Q: The target is CcmA, the ATP-binding protein of a heme ABC exporter from Sphingomonadaceae.

Target sequence: MSALLRFDEVALHRGGRMLFEGLSFVLGAGEALHVAGPNGSGKSSLIRLAAGLLLAARGQVERSPLALADEHSALDRELPLGSALRFWGGSPDAALEALGIGHLSAIPVRLLSSGQQKKATLARVVASGAPLWLLDEPLNALDGDGLARLPAVIGAHRAGGGAVLAASHQPLPGEWRVLELHA

Starting minibinder: SREKRSAFRPARLWIQSQKQFVKEEAEDEEEEEENLELLLKFVKPLFKKAEKREGEEFTSDDENRLVLMVFR

A: All structures and binding outcomes here are computed predictions, not measurements.

Q: What does R to I at position 53 of the binder do?

A: The mutant ranks lower, so the baseline stays. In the binder's second helix, R53 hydrogen-bonds to the backbone of target F87 and lies against G89. Isoleucine has no side-chain donor and only grazes G89, which probably explains the loss.

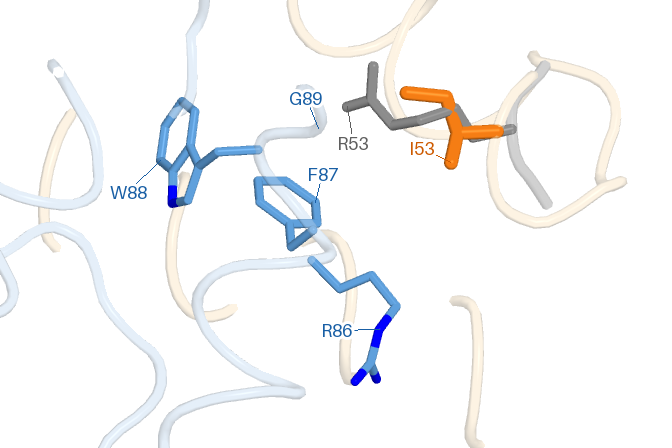
R to I at position 53 near target F87 and G89, with the old side chain gray, the new one orange and target residues blue. Here and below, any dashes link polar atoms that lie close in one sampled model; only those that persist from model to model count as bonds in the text.

Q: How about P to A at position 10, S to F at 17 and Q to E at 18, all in the first helix?

A: The ranking is about level, and none is kept. A10 retains target F87 but leaves D76, while F17 trades a hydrogen bond to target H72 for packing on H72 and D70. E18 forms a salt bridge with target R48 but sits near the like-charged D70. Gains and losses may cancel.

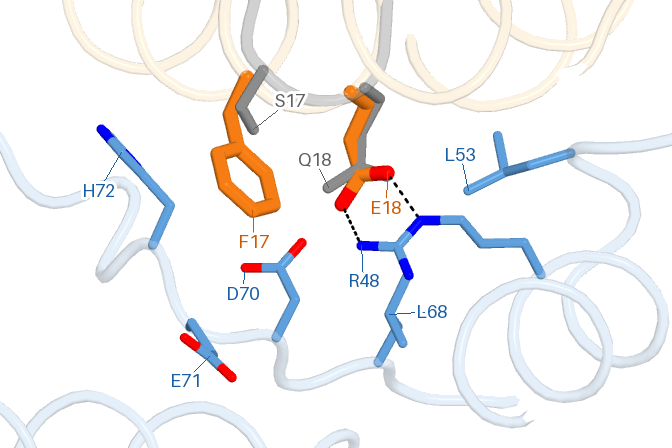
S to F at position 17 and Q to E at 18, with target R48, D70 and H72.

Q: And S to E at position 17 alone?

A: Predicted binding is stronger, and this becomes the baseline. Like serine, glutamate hydrogen-bonds to target H72, though it brings negative charge near D70. The benefit may lie elsewhere, as binder L46 now meets target F87 and binder R53 bonds to the backbone of target R86.

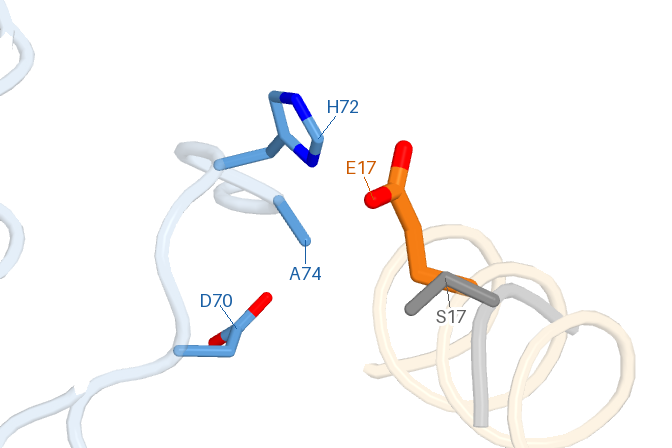
S to E at position 17, with target D70, H72 and A74.

Q: What comes of Q to H at position 18?

A: It ranks far lower and is dropped. Histidine touches target L53 and bonds to D70, but gives up glutamine's hydrogen bond to target R48. Binder A11 and L46 also lose target F87. Since the earlier glutamate engaged R48 in a mutant that held level, that link seems important.

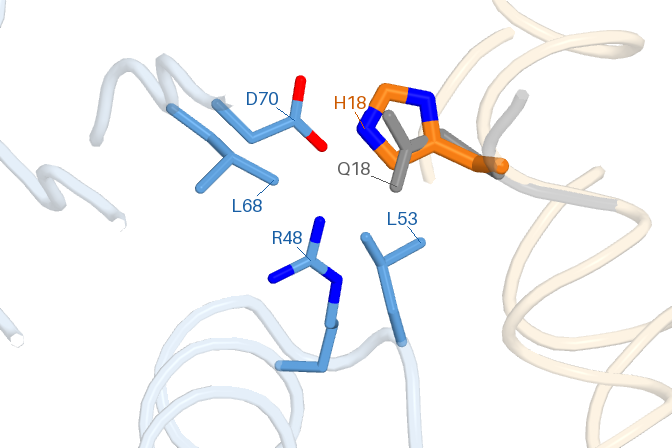
Q to H at position 18, with target R48, L53 and D70.

Q: What about E to R at position 34, in the second helix?

A: Predicted binding is weaker, so E34 stays. Arginine rests against target L55, which glutamate only brushes. That added contact does not explain the decline.

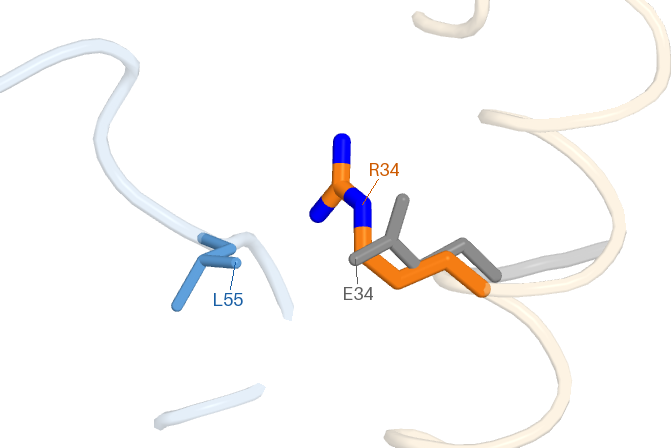
E to R at position 34, beside target L55.

Q: How does W to F at position 14, in the first helix, fare?

A: This mutant ranks higher and is carried forward. Phenylalanine gives up tryptophan's hydrogen bond to target D70 but still packs on A74 and W88. Binder Q18 gains target L53, and binder N35 bonds to the backbone of target L55, although binder F47 loses target F87. The smaller ring may let its neighbors settle better.

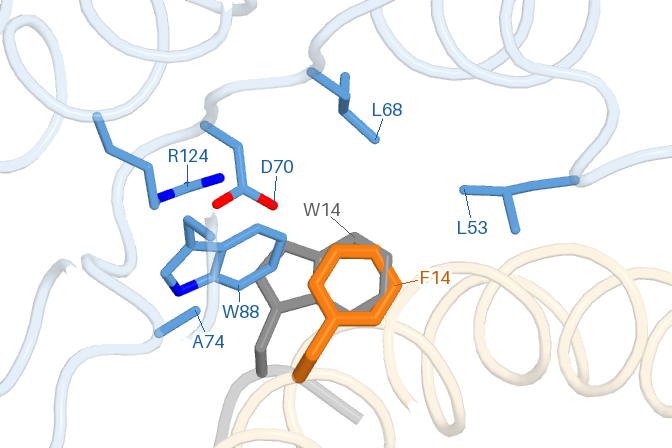
W to F at position 14, with target D70, A74 and W88.

Q: What of L to V at position 13 with R to E at 65?

A: Predicted binding is essentially unchanged, and so is the baseline. In the first helix, valine covers target A74 as leucine does. Position 65, in the third helix, has no lasting target contact with either charge.

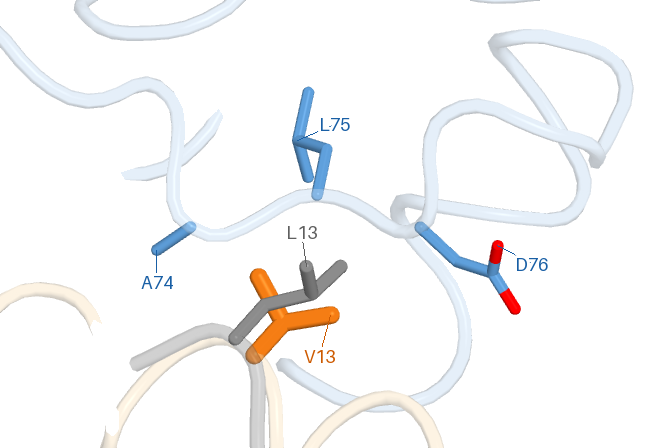
L to V at position 13, with target A74, L75 and D76.

Q: And P to S at position 10 with V to I at 43?

A: The pair ranks higher, and both enter the baseline. Serine keeps proline's contact with target F87, while position 43, in the second helix, makes no consistent contact either way. Binder L13, F47 and R53 pick up target L75, F87 and G89, respectively, and binder N35 loses its backbone bond. Serine may relax a helix that proline strains, but neither replacement is isolated.

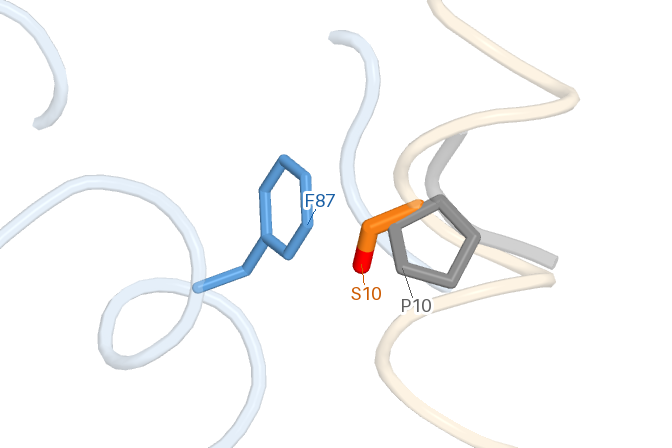
P to S at position 10, beside target F87.

Q: Does E to A at position 3 matter?

A: It ranks about the same and is not adopted. Near the start of the first helix, neither side chain holds on to the target. Binder F47 slips off target F87 at no evident cost.

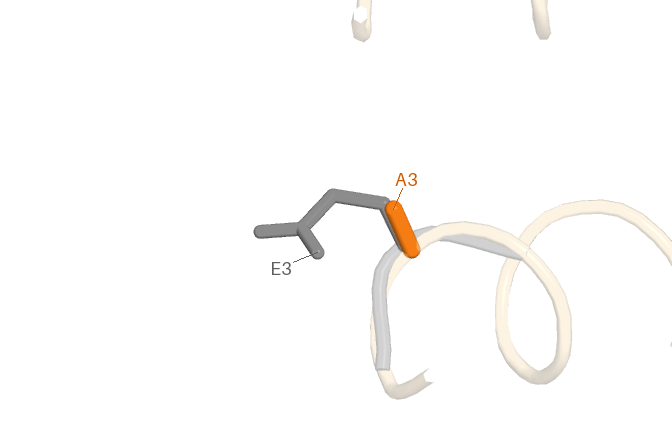
E to A at position 3, with no target residue close enough to draw.

Q: What happens with R to H at position 9 and S to K at 10?

A: Predicted binding is much weaker, and both are discarded. Histidine, usually uncharged, still touches target D76 but lacks arginine's salt bridge to it. Lysine keeps target F87, while binder L13 loses target A74 and L75. The missing bridge is a plausible cause, though lysine's bulk could contribute.

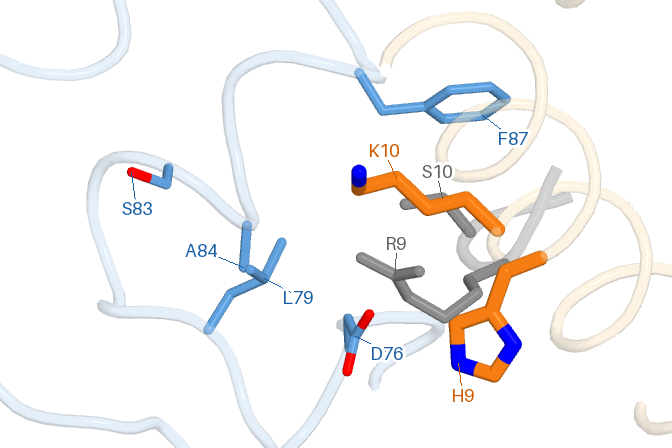
R to H at position 9 and S to K at 10, with target D76 and F87.

Q: How about A to S at position 11, E to I at 27 and L to M at 46?

A: The mutant ranks far below the baseline and is set aside. Position 11 only skims target F87 either way. In the binder's loop, E27 hydrogen-bonds to the backbone of target R14 and G16, which isoleucine's side chain cannot do. In the second helix, M46 keeps target W88 but loses F87, as does binder F47. Either region could be responsible.

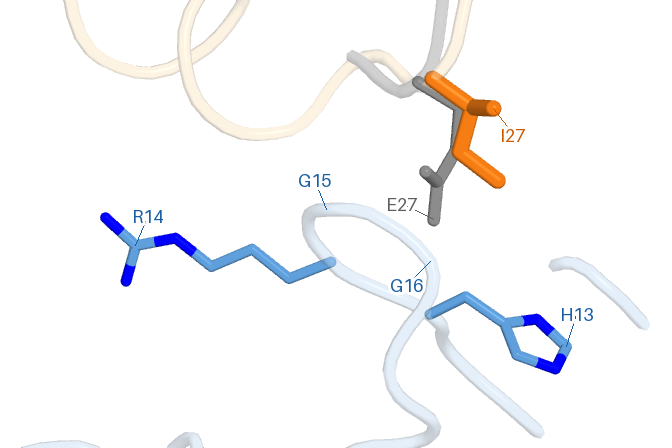
E to I at position 27, with target H13, R14, G15 and G16.

Q: And S to E at position 10, E to L at 17 and Q to R at 18?

A: Predicted binding is far weaker, so the baseline stands. No reliable bound arrangement emerges, leaving the new contacts unknown. In the baseline, S10 meets target F87, E17 meets H72, and Q18 bonds to R48 and D70. Arginine might repel target R48, but the three replacements cannot be separated.

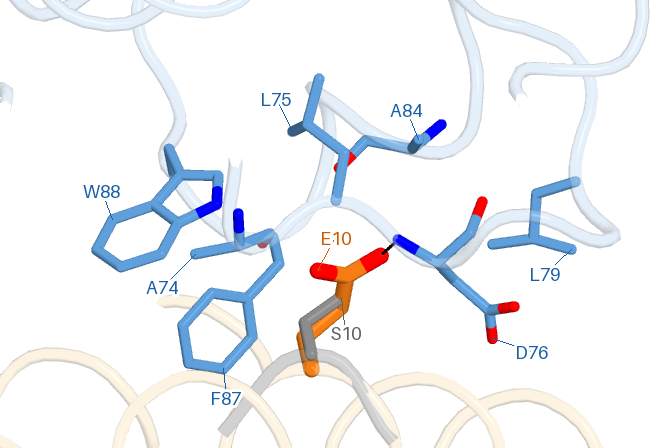
S to E at position 10, with target D76, F87 and W88.

Q: What about F to L at position 42 and E to D at 54, both in the second helix?

A: They rank lower and are not retained. F42 spans target A51, L53 and L66, whereas leucine reaches only L53. Binder L46 also loses target F87 and W88. Aspartate preserves the salt bridge to target R86, so the reduced hydrophobic cover is the likelier cause.

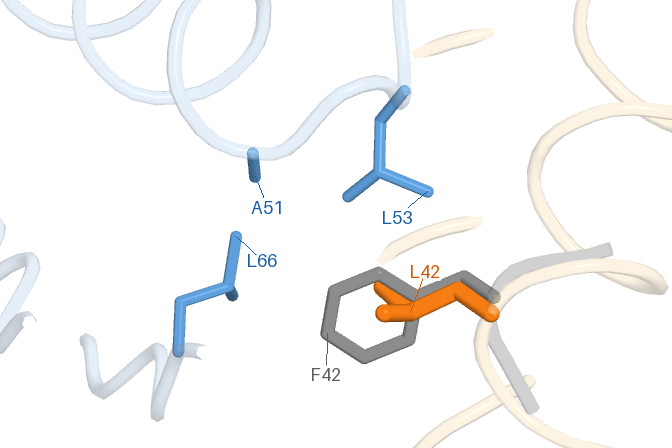
F to L at position 42, with target A51, L53 and L66.

Q: What does S to D at position 10 do on its own?

A: It weakens predicted binding, and serine stays. Aspartate still meets target F87 but puts negative charge near D76, and binder F47 loses its own F87 contact. Repulsion is a reasonable inference, though it cannot explain the earlier lysine mutant.

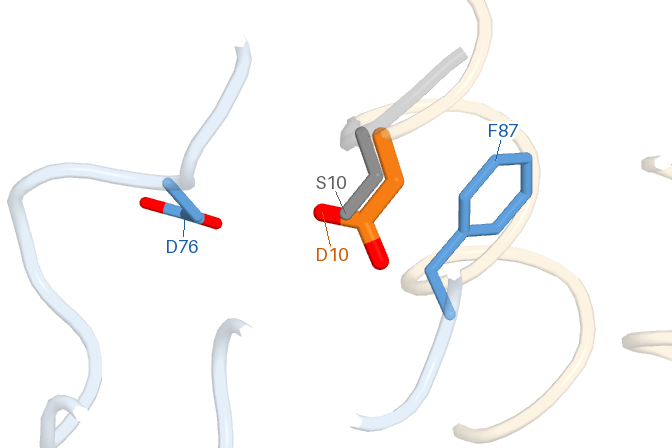
S to D at position 10, with target D76 and F87.

Q: And V to R at position 22 with L to E at 38?

A: This ranks much lower and is left behind. The new side chains cannot be placed with confidence. In the baseline, V22 in the first helix and L38 in the second cover target L53 and L54, with L38 also reaching L55. Charges probably suit this oily patch poorly.

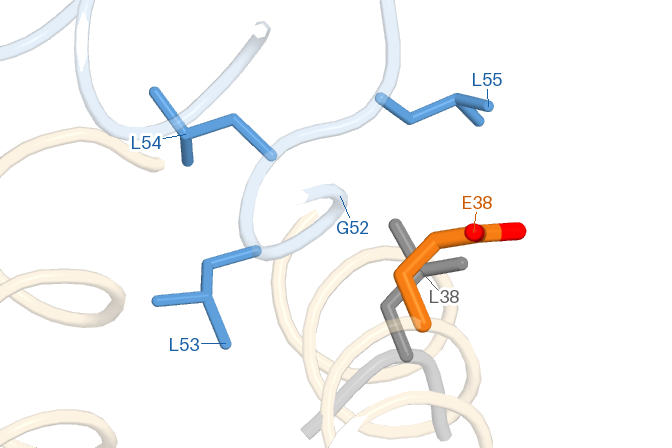
L to E at position 38, with target G52, L53, L54 and L55.

Q: How do L to V at position 13, F to K at 21 and N to L at 35 fare?

A: Predicted binding is stronger, and all three are kept. V13 adds target D76 to A74 and L75. In the first helix, K21 leaves phenylalanine's contacts with target S44 and S45, packs on R48 and H72, and forms a salt bridge with E71. It is near the like-charged R48, but binder E25 now pairs with that arginine. In the second helix, L35 packs on target L54, which asparagine hardly reaches, while binder Q18 and V22 lose target L53. The salt bridges and hydrophobic contact may both help, but no single replacement can claim the credit.

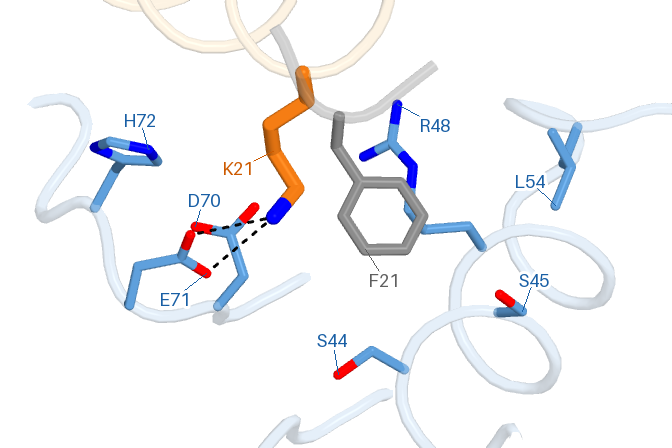
F to K at position 21, with target R48, E71 and H72.

Q: Which design comes out best overall?

A: That last mutant, which ranks far above the start. It carries S10, V13, F14, E17, K21, L35 and I43, and its modelled interface is confident.

Final sequence: SREKRSAFRSARVFIQEQKQKVKEEAEDEEEEEELLELLLKFIKPLFKKAEKREGEEFTSDDENRLVLMVFR

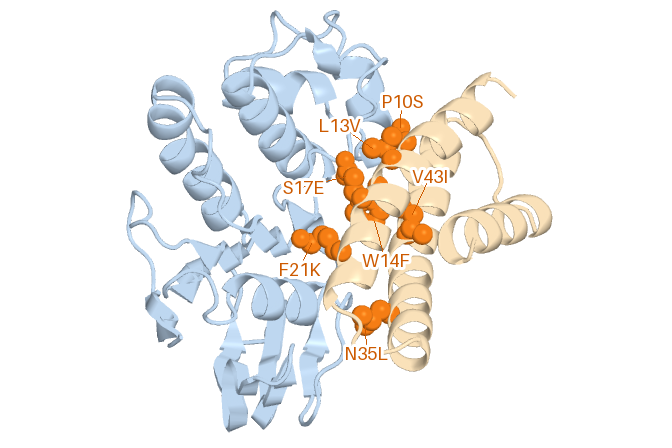
The final complex, with the target pale blue, the binder pale orange and side chains that differ from the start as orange spheres.

Q: What does this target want from a binder?

A: The predictions favor hydrophobic cover on two patches. Binder L35, L38 and an aromatic F42 cover the target's stretch from A51 to L55, with F42 also reaching L66. Around target A74, F87 and W88 sit binder F14, which outranks tryptophan, and I43, F47 and A50, with a small, uncharged residue at position 10.

They also favor specific polar partners: binder R9 for target D76, E17 for H72, Q18 for R48 and D70, K21 for E71, E25 for R48, and E27 and R53 for the target's backbone.

They disfavor aspartate at position 10, histidine at 18, arginine at 34 and isoleucine at 53. On less direct evidence from combined replacements, they also argue against charging positions 22 and 38, shrinking F42, or removing the polar links of R9 and E27.